# A nanobody against a TACO1/YebC-like protein, mutation by mutation

The target is a protein containing TACO1/YebC-like second and third domains, and the chain shown may be only part of it.

Target sequence: MPADNIKRNIDKATGNLEGVTYEEIRYEGYGVGGAAVMIDTMTDNKVRTVAEIRHILSKNGGNLGTDGSVAFQFQHCGQFFFAPGTDENKLMEVALEAGAQDVIVHDDGSQEVLCAPNDFEAIQTAFAQAGLKAELAQITMRAENTIELSEEEAQKMQKLLDALEEQDDVQDVYHNAELDV

Starting nanobody (VHH) sequence: EVQLVESGGGLVQPGGSLRLSCAASGVTSDDNLMGWFRQAPGKGREFVATHYITSDGGRTNYADSVKGRFTISRDNAGNSVYLQMNSLRAEDTAVYYCLFAYKDPRYPGNYIKYWGQGTQVTVSS

The two are predicted to dock like this:
């Protein structure tokens, strides 16, 4: 990654670019197959950013929605994924004692722990102290309802997501499509 | 606790119409969302339409696949939502679920959501 791009992204995240004020704007819309899509941006020019996002969505089988159109389909939370074979009883005890909101055992034996964003660091510390290592730990917008896409739709959806992620103004993209094959 | 009761499903021929109704009880939220999702066999729940009530007025959203054919509306009290489905097609066959949602006051940015038990819509000649 070029050094100029790294420094610019840091300045955008902090709002410290000279003579420019950056604004956080969330866009909501639909992707391939009507999948819900939520796009977090950091931009100094919202007219340019919305035009770029609308174009990408329209070109790739989606469309831009209105504020609030898909937000209810997502939950802002801390999220931890654990591999199958992780000690379920130990994980449950540590997670609940540390204040987790939910512990979900998935069909493949993997486990997911959900928490309020404010509790994320404390719960992550509790897991580390108990010797429990998450495969993934993040604060995210988690989709509760997912939509299955055909193999062709999933490929188109991945192209849509890639195009959004390539935009300089886009920080995060969330969606409810099932893309695993 | 919120309870949702859907009605109005049934068997209809292609090109026909149905009107779905959903009544919410146990709810007094001023700002809320009601809407419809549908689920065909072997698929996840697909967004159909939503109607928001806020202090600034109501807003509607539709999936592209139903725009111009389906109309979502609310009664004056806001406790019931309706889906008028016109020009029905075979691909509209699904179980239609009513949704009621409002912002969770404990966790800003999150929603409390309630789902109905669903009503079957079958479009077949």
């Amino acid at each position: 990654m070029p050094a100029d791009n790294i420094k610019r992204n840091i300045d955008k995240a902090t709002g410290n670019l000279e003579g420019v004020t950056y604004e956080e704007i969330r866009y909501e819309g639909y992707g391939v197959g009507g999948a819900a899509v939520m796009i977090d941006t950091m931009t100094d020019n919202k007219v340019r950013t919305v035009a770029e996002i609308r174009h990408i969505l329209s070109k790739n089988g989606g469309n831009l929605g209105t504020d609030g159109s898909v937000a209810f389909q997502f939950q802002h939370c801390g999220q931890f994924f654990f591999a199958p074979g992780t000690d379920e009883n130990k994980l449950m005890e540590v997670a609940l004692e540390a204040g987790a909101q939910d512990v979900i055992v998935h069909d493949d034996g993997s486990q997911e722990v959900l928490c309020a964003p404010n509790d994320f660091e404390a719960i992550q510390t509790a897991f580390a102290q108990a010797g429990l290592k998450a495969e993934l730990a993040q604060i995210t917008m988690r989709a509760e309802n997912t939509i299955e896409l055909s193999e062709e739709e999933a490929q188109k959806m991945q192209k849509l997501l890639d195009a959004l992620e390539e935009q300089d103004d886009v920080q995060d993209v969330y969606h409810n499509a099932e893309l695993d094959v | 606790e919120v309870q949702l009761v859907e009605s109005g499903g049934g068997l209809v021929q292609p090109g026909g119409s149905l009107r779905l109704s959903c009544a919410a009880s146990g709810v007094t939220s001023d700002d809320n969302l009601m809407g419809w999702f549908r689920q065909a066999p072997g698929k996840g729940r697909e967004f159909v339409a939503t109607h928001y009530i806020t202090s600034d007025g109501g807003r509607t959203n539709y999936a592209d696949s139903v725009k111009g054919r389906f109309t979502i509306s609310r009664d004056n009290a806001g406790n019931s939502v309706y889906l008028q489905m016109n020009s029905l097609r075979a691909e509209d066959t699904a179980v239609y679920y009513c949704l009621f949602a409002y912002k969770d006051p404990r966790y800003p940015g999150n929603y409390i959501k309630y789902w109905g038990q669903g009503t079957q819509v079958t479009v077949s000649s």

Residues are numbered sequentially along each chain, without an antibody numbering scheme. The site on the target runs from a loop, Thr66 to Ser69, through the helical residues Ala71, Phe72 and Gln73, into a strand bearing Phe74, Gln75 and His76. Glu144 lies in a nearby loop.

In the starting design, the binder's Leu33, Phe37, Thr50, Leu99 and Tyr111 gather around target Phe72. CDR2 meets the first loop, while CDR3 reaches the strand and Glu144. All structures here are computed, and each mutation's effect on binding is likewise calculated rather than measured.

## Serine in place of Gly58

Serine in place of Gly58, in the binder's CDR2, is favored by the calculation. Neither residue keeps a consistent contact with the target, so the contacts do not explain the gain. Serine may help indirectly, by making the backbone less flexible. The mutation is carried forward.

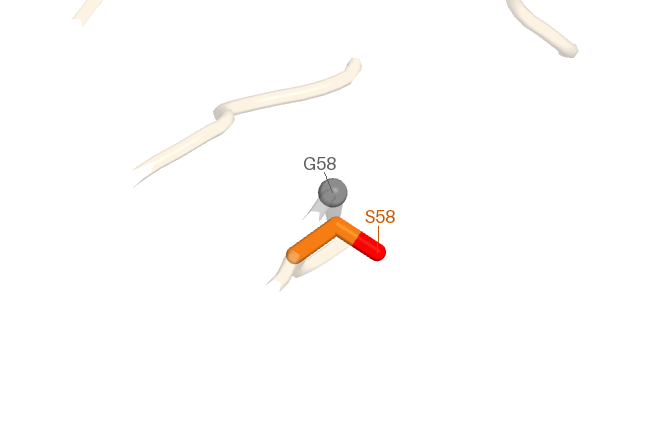
Serine (orange) in place of Gly58 (gray), with no target residue near enough to draw; in close-ups that include them, target residues are blue. The close-ups each come from a single predicted structure, whose polar contacts are dashed; the text follows the consensus of the predictions, so the two can differ.

## Isoleucine in place of Leu99

With isoleucine in place of Leu99 in CDR3, the modelled interaction gets stronger. Both side chains rest against target Phe72. They are hydrophobic isomers, but isoleucine branches closer to the backbone, which may fit the ring or the neighboring binder residues better. The best design so far now carries Ser58 and Ile99.

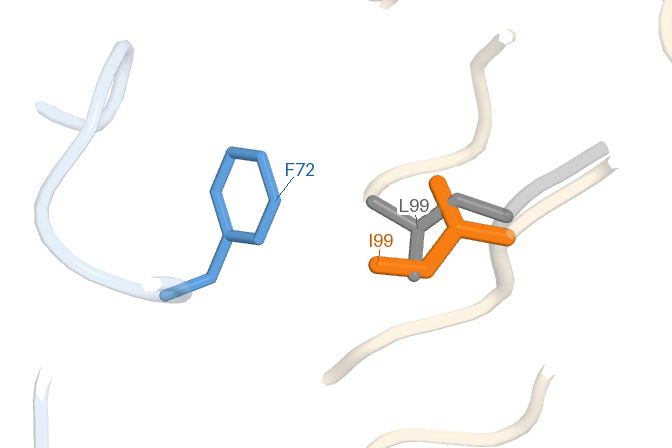
Isoleucine in place of Leu99, shown with target Phe72.

## Tyrosine in place of Gly109

Tyrosine in place of Gly109 in CDR3 leaves predicted binding essentially unchanged. The glycine only grazes target Met141, whereas the tyrosine lies against target His76. The new contact may be offset by the loss of glycine's backbone freedom. Gly109 stays.

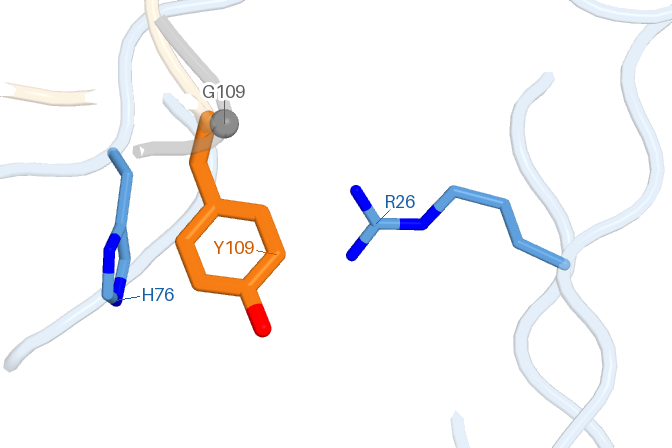
Tyrosine in place of Gly109, shown with target Arg26 and His76.

## Glycine in place of Arg59

The mutant with glycine in place of Arg59 in CDR2 is predicted to bind far more weakly than the best design so far. Arginine hydrogen-bonds to the backbone of target Asp67, while glycine makes no lasting contact. The binder's Tyr52 also loses its packing against target Gly68, suggesting that the arginine helps hold a wider part of CDR2 against the loop. Arg59 is kept.

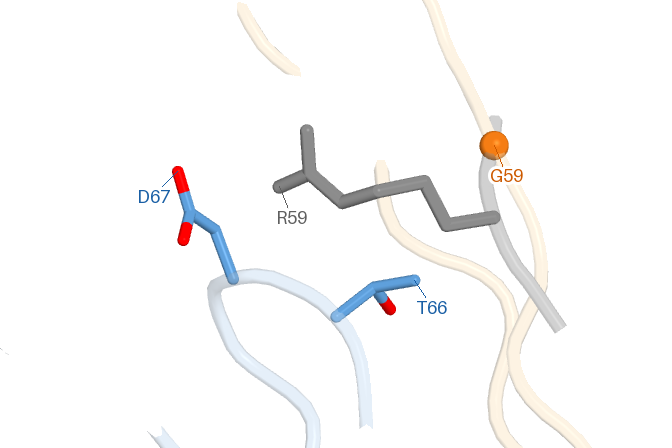
Glycine in place of Arg59, shown with target Thr66 and Asp67.

## Phenylalanine in place of Thr50

Phenylalanine in place of Thr50 in CDR2 is strongly disfavored by the calculation. Threonine sits against target Phe72, but the mutant cannot be placed reliably on the target, so its contacts are unknown. A plausible reading is that the new ring crowds the space that Phe72 needs. Thr50 remains.

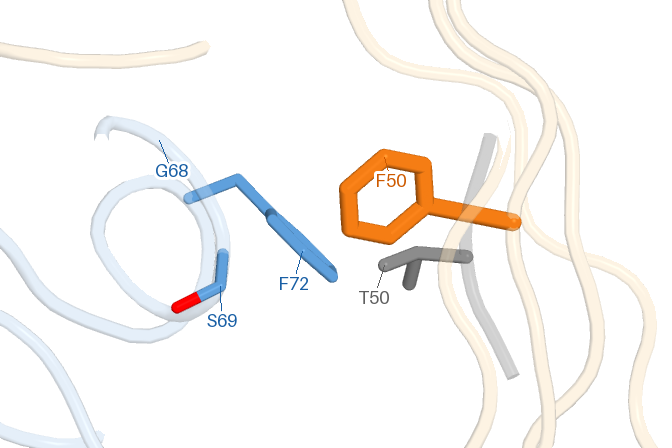
Phenylalanine in place of Thr50, shown with target Gly68, Ser69 and Phe72.

## Valine in place of Leu33

With valine in place of Leu33 in CDR1, the nanobody is predicted to bind worse. Both residues contact target Phe72, but valine is a carbon shorter and probably covers the ring less fully. Hydrophobic packing depends on close fit, so a contact can survive and still be worth less. Leucine is retained.

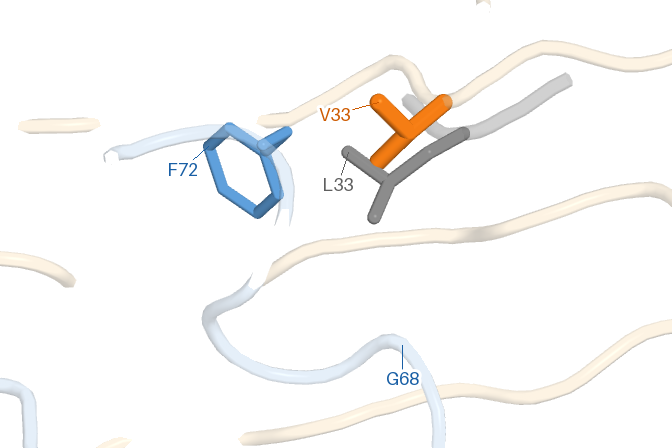
Valine in place of Leu33, shown with target Gly68 and Phe72.

## Histidine in place of Lys113

Histidine in place of Lys113 in CDR3 makes the modelled interaction weaker. Lysine lies along target Phe72, hydrogen-bonds to its backbone and forms a salt bridge with target Glu144. Histidine, shorter and mostly uncharged at neutral pH, only brushes those residues and target Gln75.

Elsewhere, the binder's Ala101 gains contact with Phe72, and its Asn110 and the backbone of its Tyr111 gain hydrogen bonds to Gln75. These apparently do not make up for lysine's reach and charge, and the mutation is dropped.

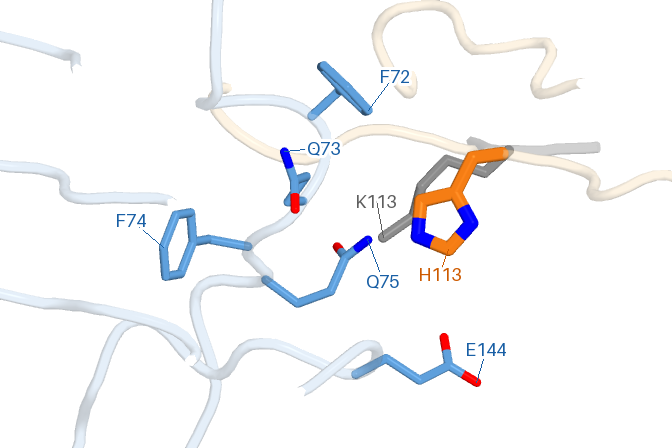
Histidine in place of Lys113, shown with target Phe72, Gln73, Phe74, Gln75 and Glu144.

## Tryptophan in place of Ile99

Tryptophan in place of Ile99 gives a mutant that is predicted to bind much worse. Isoleucine at this CDR3 position presses against target Phe72, while no dependable arrangement emerges for the tryptophan mutant. Since leucine and isoleucine are both accommodated, the likely trouble is the bulk of the indole. Ile99 stays.

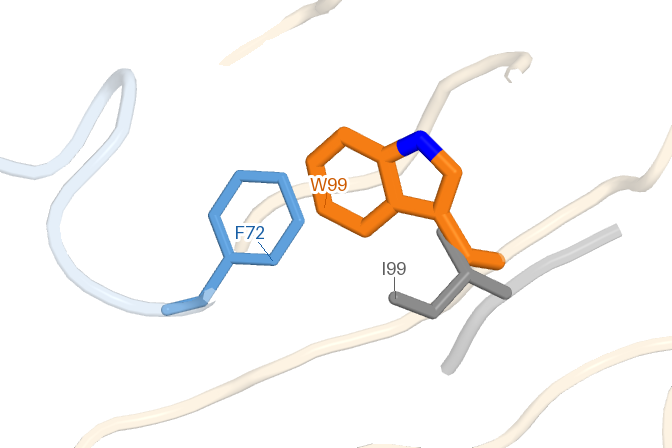
Tryptophan in place of Ile99, shown with target Phe72.

## Glutamine in place of Asn110

Glutamine in place of Asn110 in CDR3 is disfavored by the calculation. Asparagine nestles against target Gln75 and His76 and hydrogen-bonds to the His76 backbone. Glutamine still touches His76 but bonds to Gln75 instead. Its extra methylene seems to carry the same amide group out of register with the strand's backbone. Asn110 is kept.

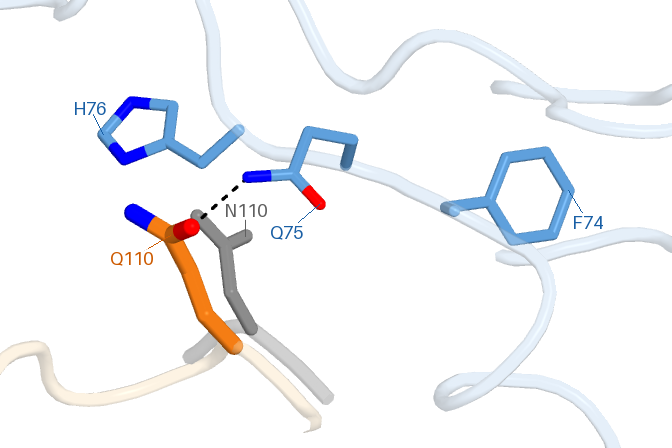
Glutamine in place of Asn110, shown with target Phe74, Gln75 and His76.

## Leucine in place of Tyr52

With leucine in place of Tyr52 in CDR2, the modelled interaction gets much weaker. Tyrosine rests on target Gly68, whereas leucine makes only glancing contact with that residue and its neighbor Asp67. Glycine leaves the backbone exposed, and a flat ring probably covers such a surface better than a shorter, branched chain. The mutation is set aside.

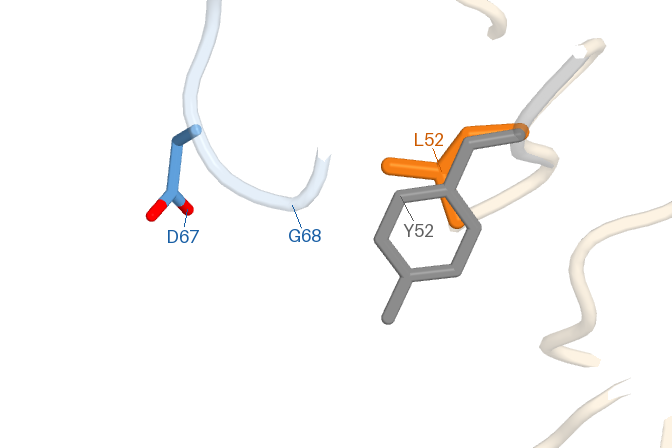
Leucine in place of Tyr52, shown with target Asp67 and Gly68.

## Arginine in place of Tyr52

The mutant with arginine in place of the binder's Tyr52 is predicted to bind far worse than the best design so far. Arginine could in principle pair with target Asp67, but the modelled complex is too uncertain to assign contacts. Together with the leucine result, this suggests that neither charge nor hydrophobicity alone replaces the ring on target Gly68. Tyr52 remains.

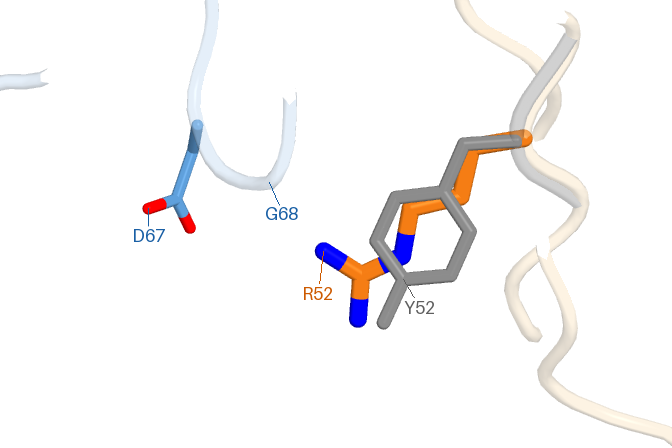
Arginine in place of Tyr52, laid onto the earlier design's pose with target Asp67 and Gly68.

## Tyrosine in place of Arg59

Tyrosine in place of Arg59 in CDR2 weakens the modelled interaction. The hydrogen bond to the backbone of target Asp67 disappears, and the ring only skims target Thr66. The penalty is smaller than with glycine, perhaps because a large side chain preserves some local structure, but neither replacement supplies arginine's long, flexible hydrogen-bond donor. Arg59 stays.

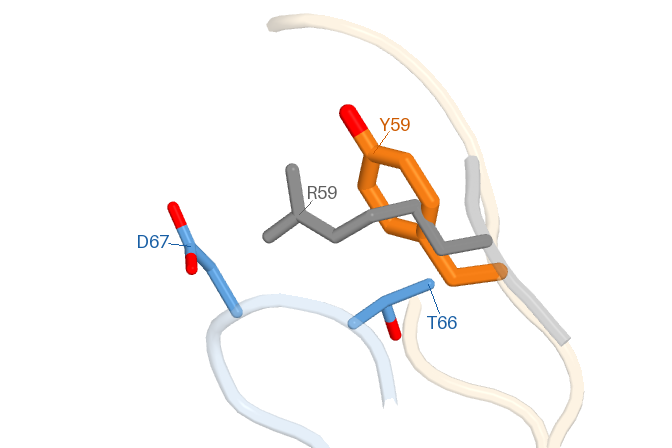
Tyrosine in place of Arg59, shown with target Thr66 and Asp67.

## Lysine in place of Tyr111

Lysine in place of Tyr111 in CDR3 is heavily disfavored by the calculation. Tyrosine covers target Ala71 and Phe72, and the mutant yields no trustworthy binding geometry for comparison. Exchanging a broad ring for a flexible, charged chain probably leaves this nonpolar patch without a suitable partner. Tyr111 is retained.

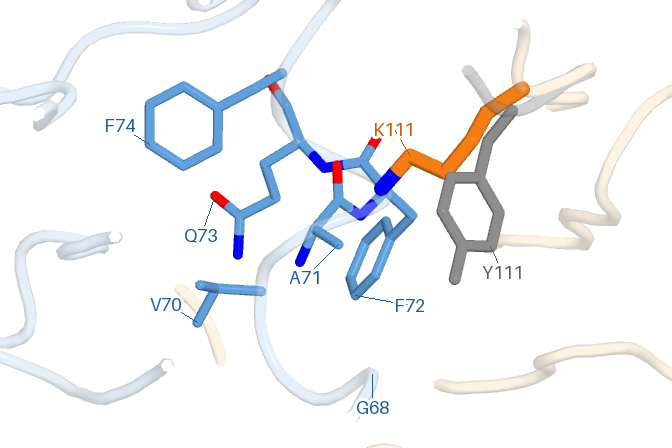
Lysine in place of Tyr111, laid onto the earlier design's pose with target Gly68 and Val70 through Phe74.

## Aspartate in place of Tyr107

With aspartate in place of Tyr107 in CDR3, the nanobody is predicted to bind more tightly. The tyrosine has only marginal contact with target Gln101 and Ala116. Aspartate settles against target His76 and hydrogen-bonds to it, a natural pairing of carboxylate and imidazole.

The binder's Lys113 also gains a hydrogen bond to the backbone of target Phe74, while its framework residue Phe47 loses contact with target Tyr30. The benefit may therefore reflect a small shift of the interface as well as the new bond. Asp107 joins Ser58 and Ile99 in the best design so far.

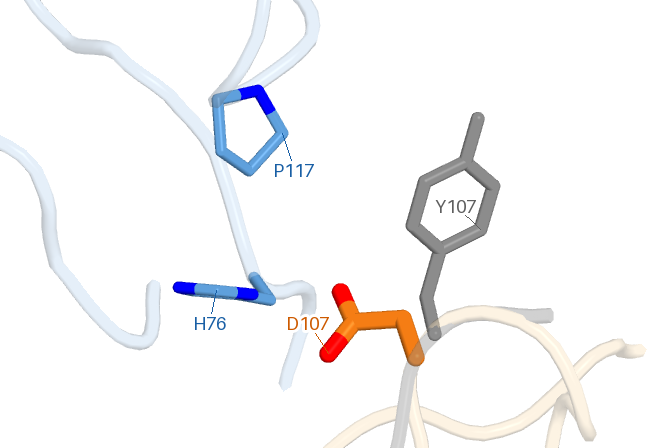
Aspartate in place of Tyr107, with the old binder laid onto the new pose beside target His76 and Pro117.

## Valine in place of Thr50

Valine in place of Thr50 in CDR2 produces a mutant that is predicted to bind more weakly. Both residues touch target Phe72. The binder's Tyr52 even gains hydrogen bonds to the backbone of target Gly68 and Ser69, and its Lys113 gains packing against Phe72, so the contacts do not account for the loss. As valine and threonine are nearly alike in shape, the hydroxyl may matter here along with small size. Thr50 is kept.

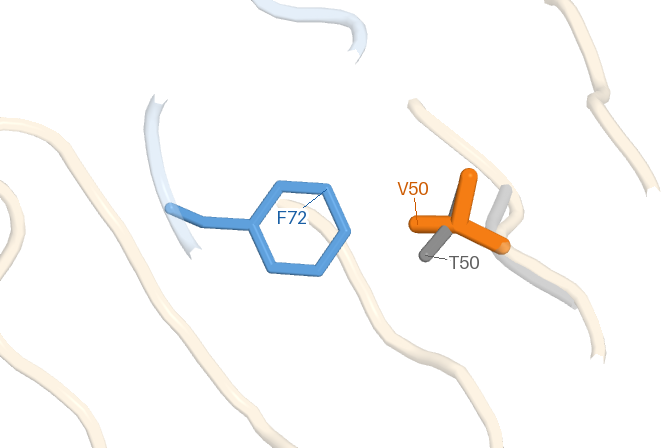
Valine in place of Thr50, shown with target Phe72.

## Serine in place of Asp30

Serine in place of Asp30 in CDR1 is neither favored nor disfavored by the calculation. Neither residue engages the target steadily, which is consistent with the charge mattering little here. The mutation is not adopted.

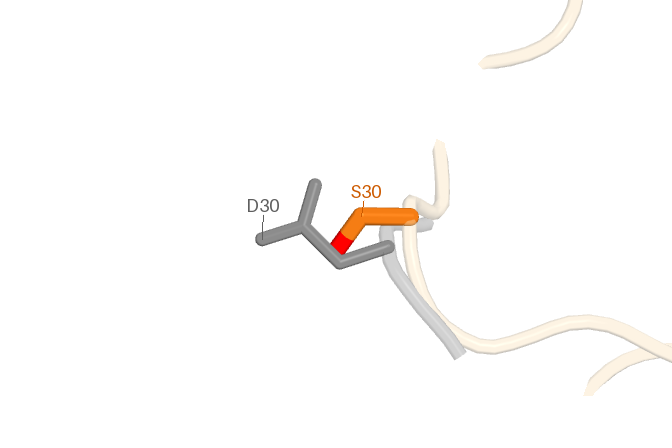
Serine in place of Asp30, with no target residue near enough to draw.

## The resulting design

The best design overall has serine in place of Gly58, isoleucine in place of Leu99 and aspartate in place of Tyr107. It is predicted to bind far better than the starting nanobody, with moderate confidence in the modelled interface.

Final sequence: EVQLVESGGGLVQPGGSLRLSCAASGVTSDDNLMGWFRQAPGKGREFVATHYITSDGSRTNYADSVKGRFTISRDNAGNSVYLQMNSLRAEDTAVYYCIFAYKDPRDPGNYIKYWGQGTQVTVSS

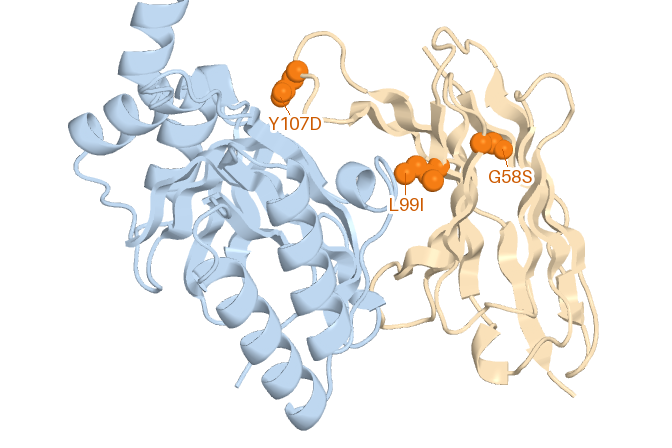
The whole final complex, with the target pale blue, the binder pale orange and the side chains that differ from the start as orange spheres.

## What this target wants from a binder

The predictions favor a closely fitted pocket around target Phe72. The binder lines it with leucine at 33, threonine at 50, isoleucine at 99 and tyrosine at 111, along with the untested framework residues Phe37 and Phe47.

At the target's loop, they favor the ring of binder Tyr52 over Gly68, and binder Arg59 reaching the backbone of Asp67. Target His76 is best served by short polar side chains, the binder's Asp107 and Asn110. Binder position 113 calls for a long, positive side chain such as lysine, which links the target's backbone at Phe72 and Phe74 with its Glu144. Serine is preferred to glycine at binder position 58, despite making no steady contact.

The changes most to avoid, by these predictions, are bulky rings at binder positions 50 and 99, loss of the rings at 52 and 111, and removal of the side chain at 59. Even conservative replacements at 33, 50 and 110 are disfavored, so length, branching and polarity all appear to count.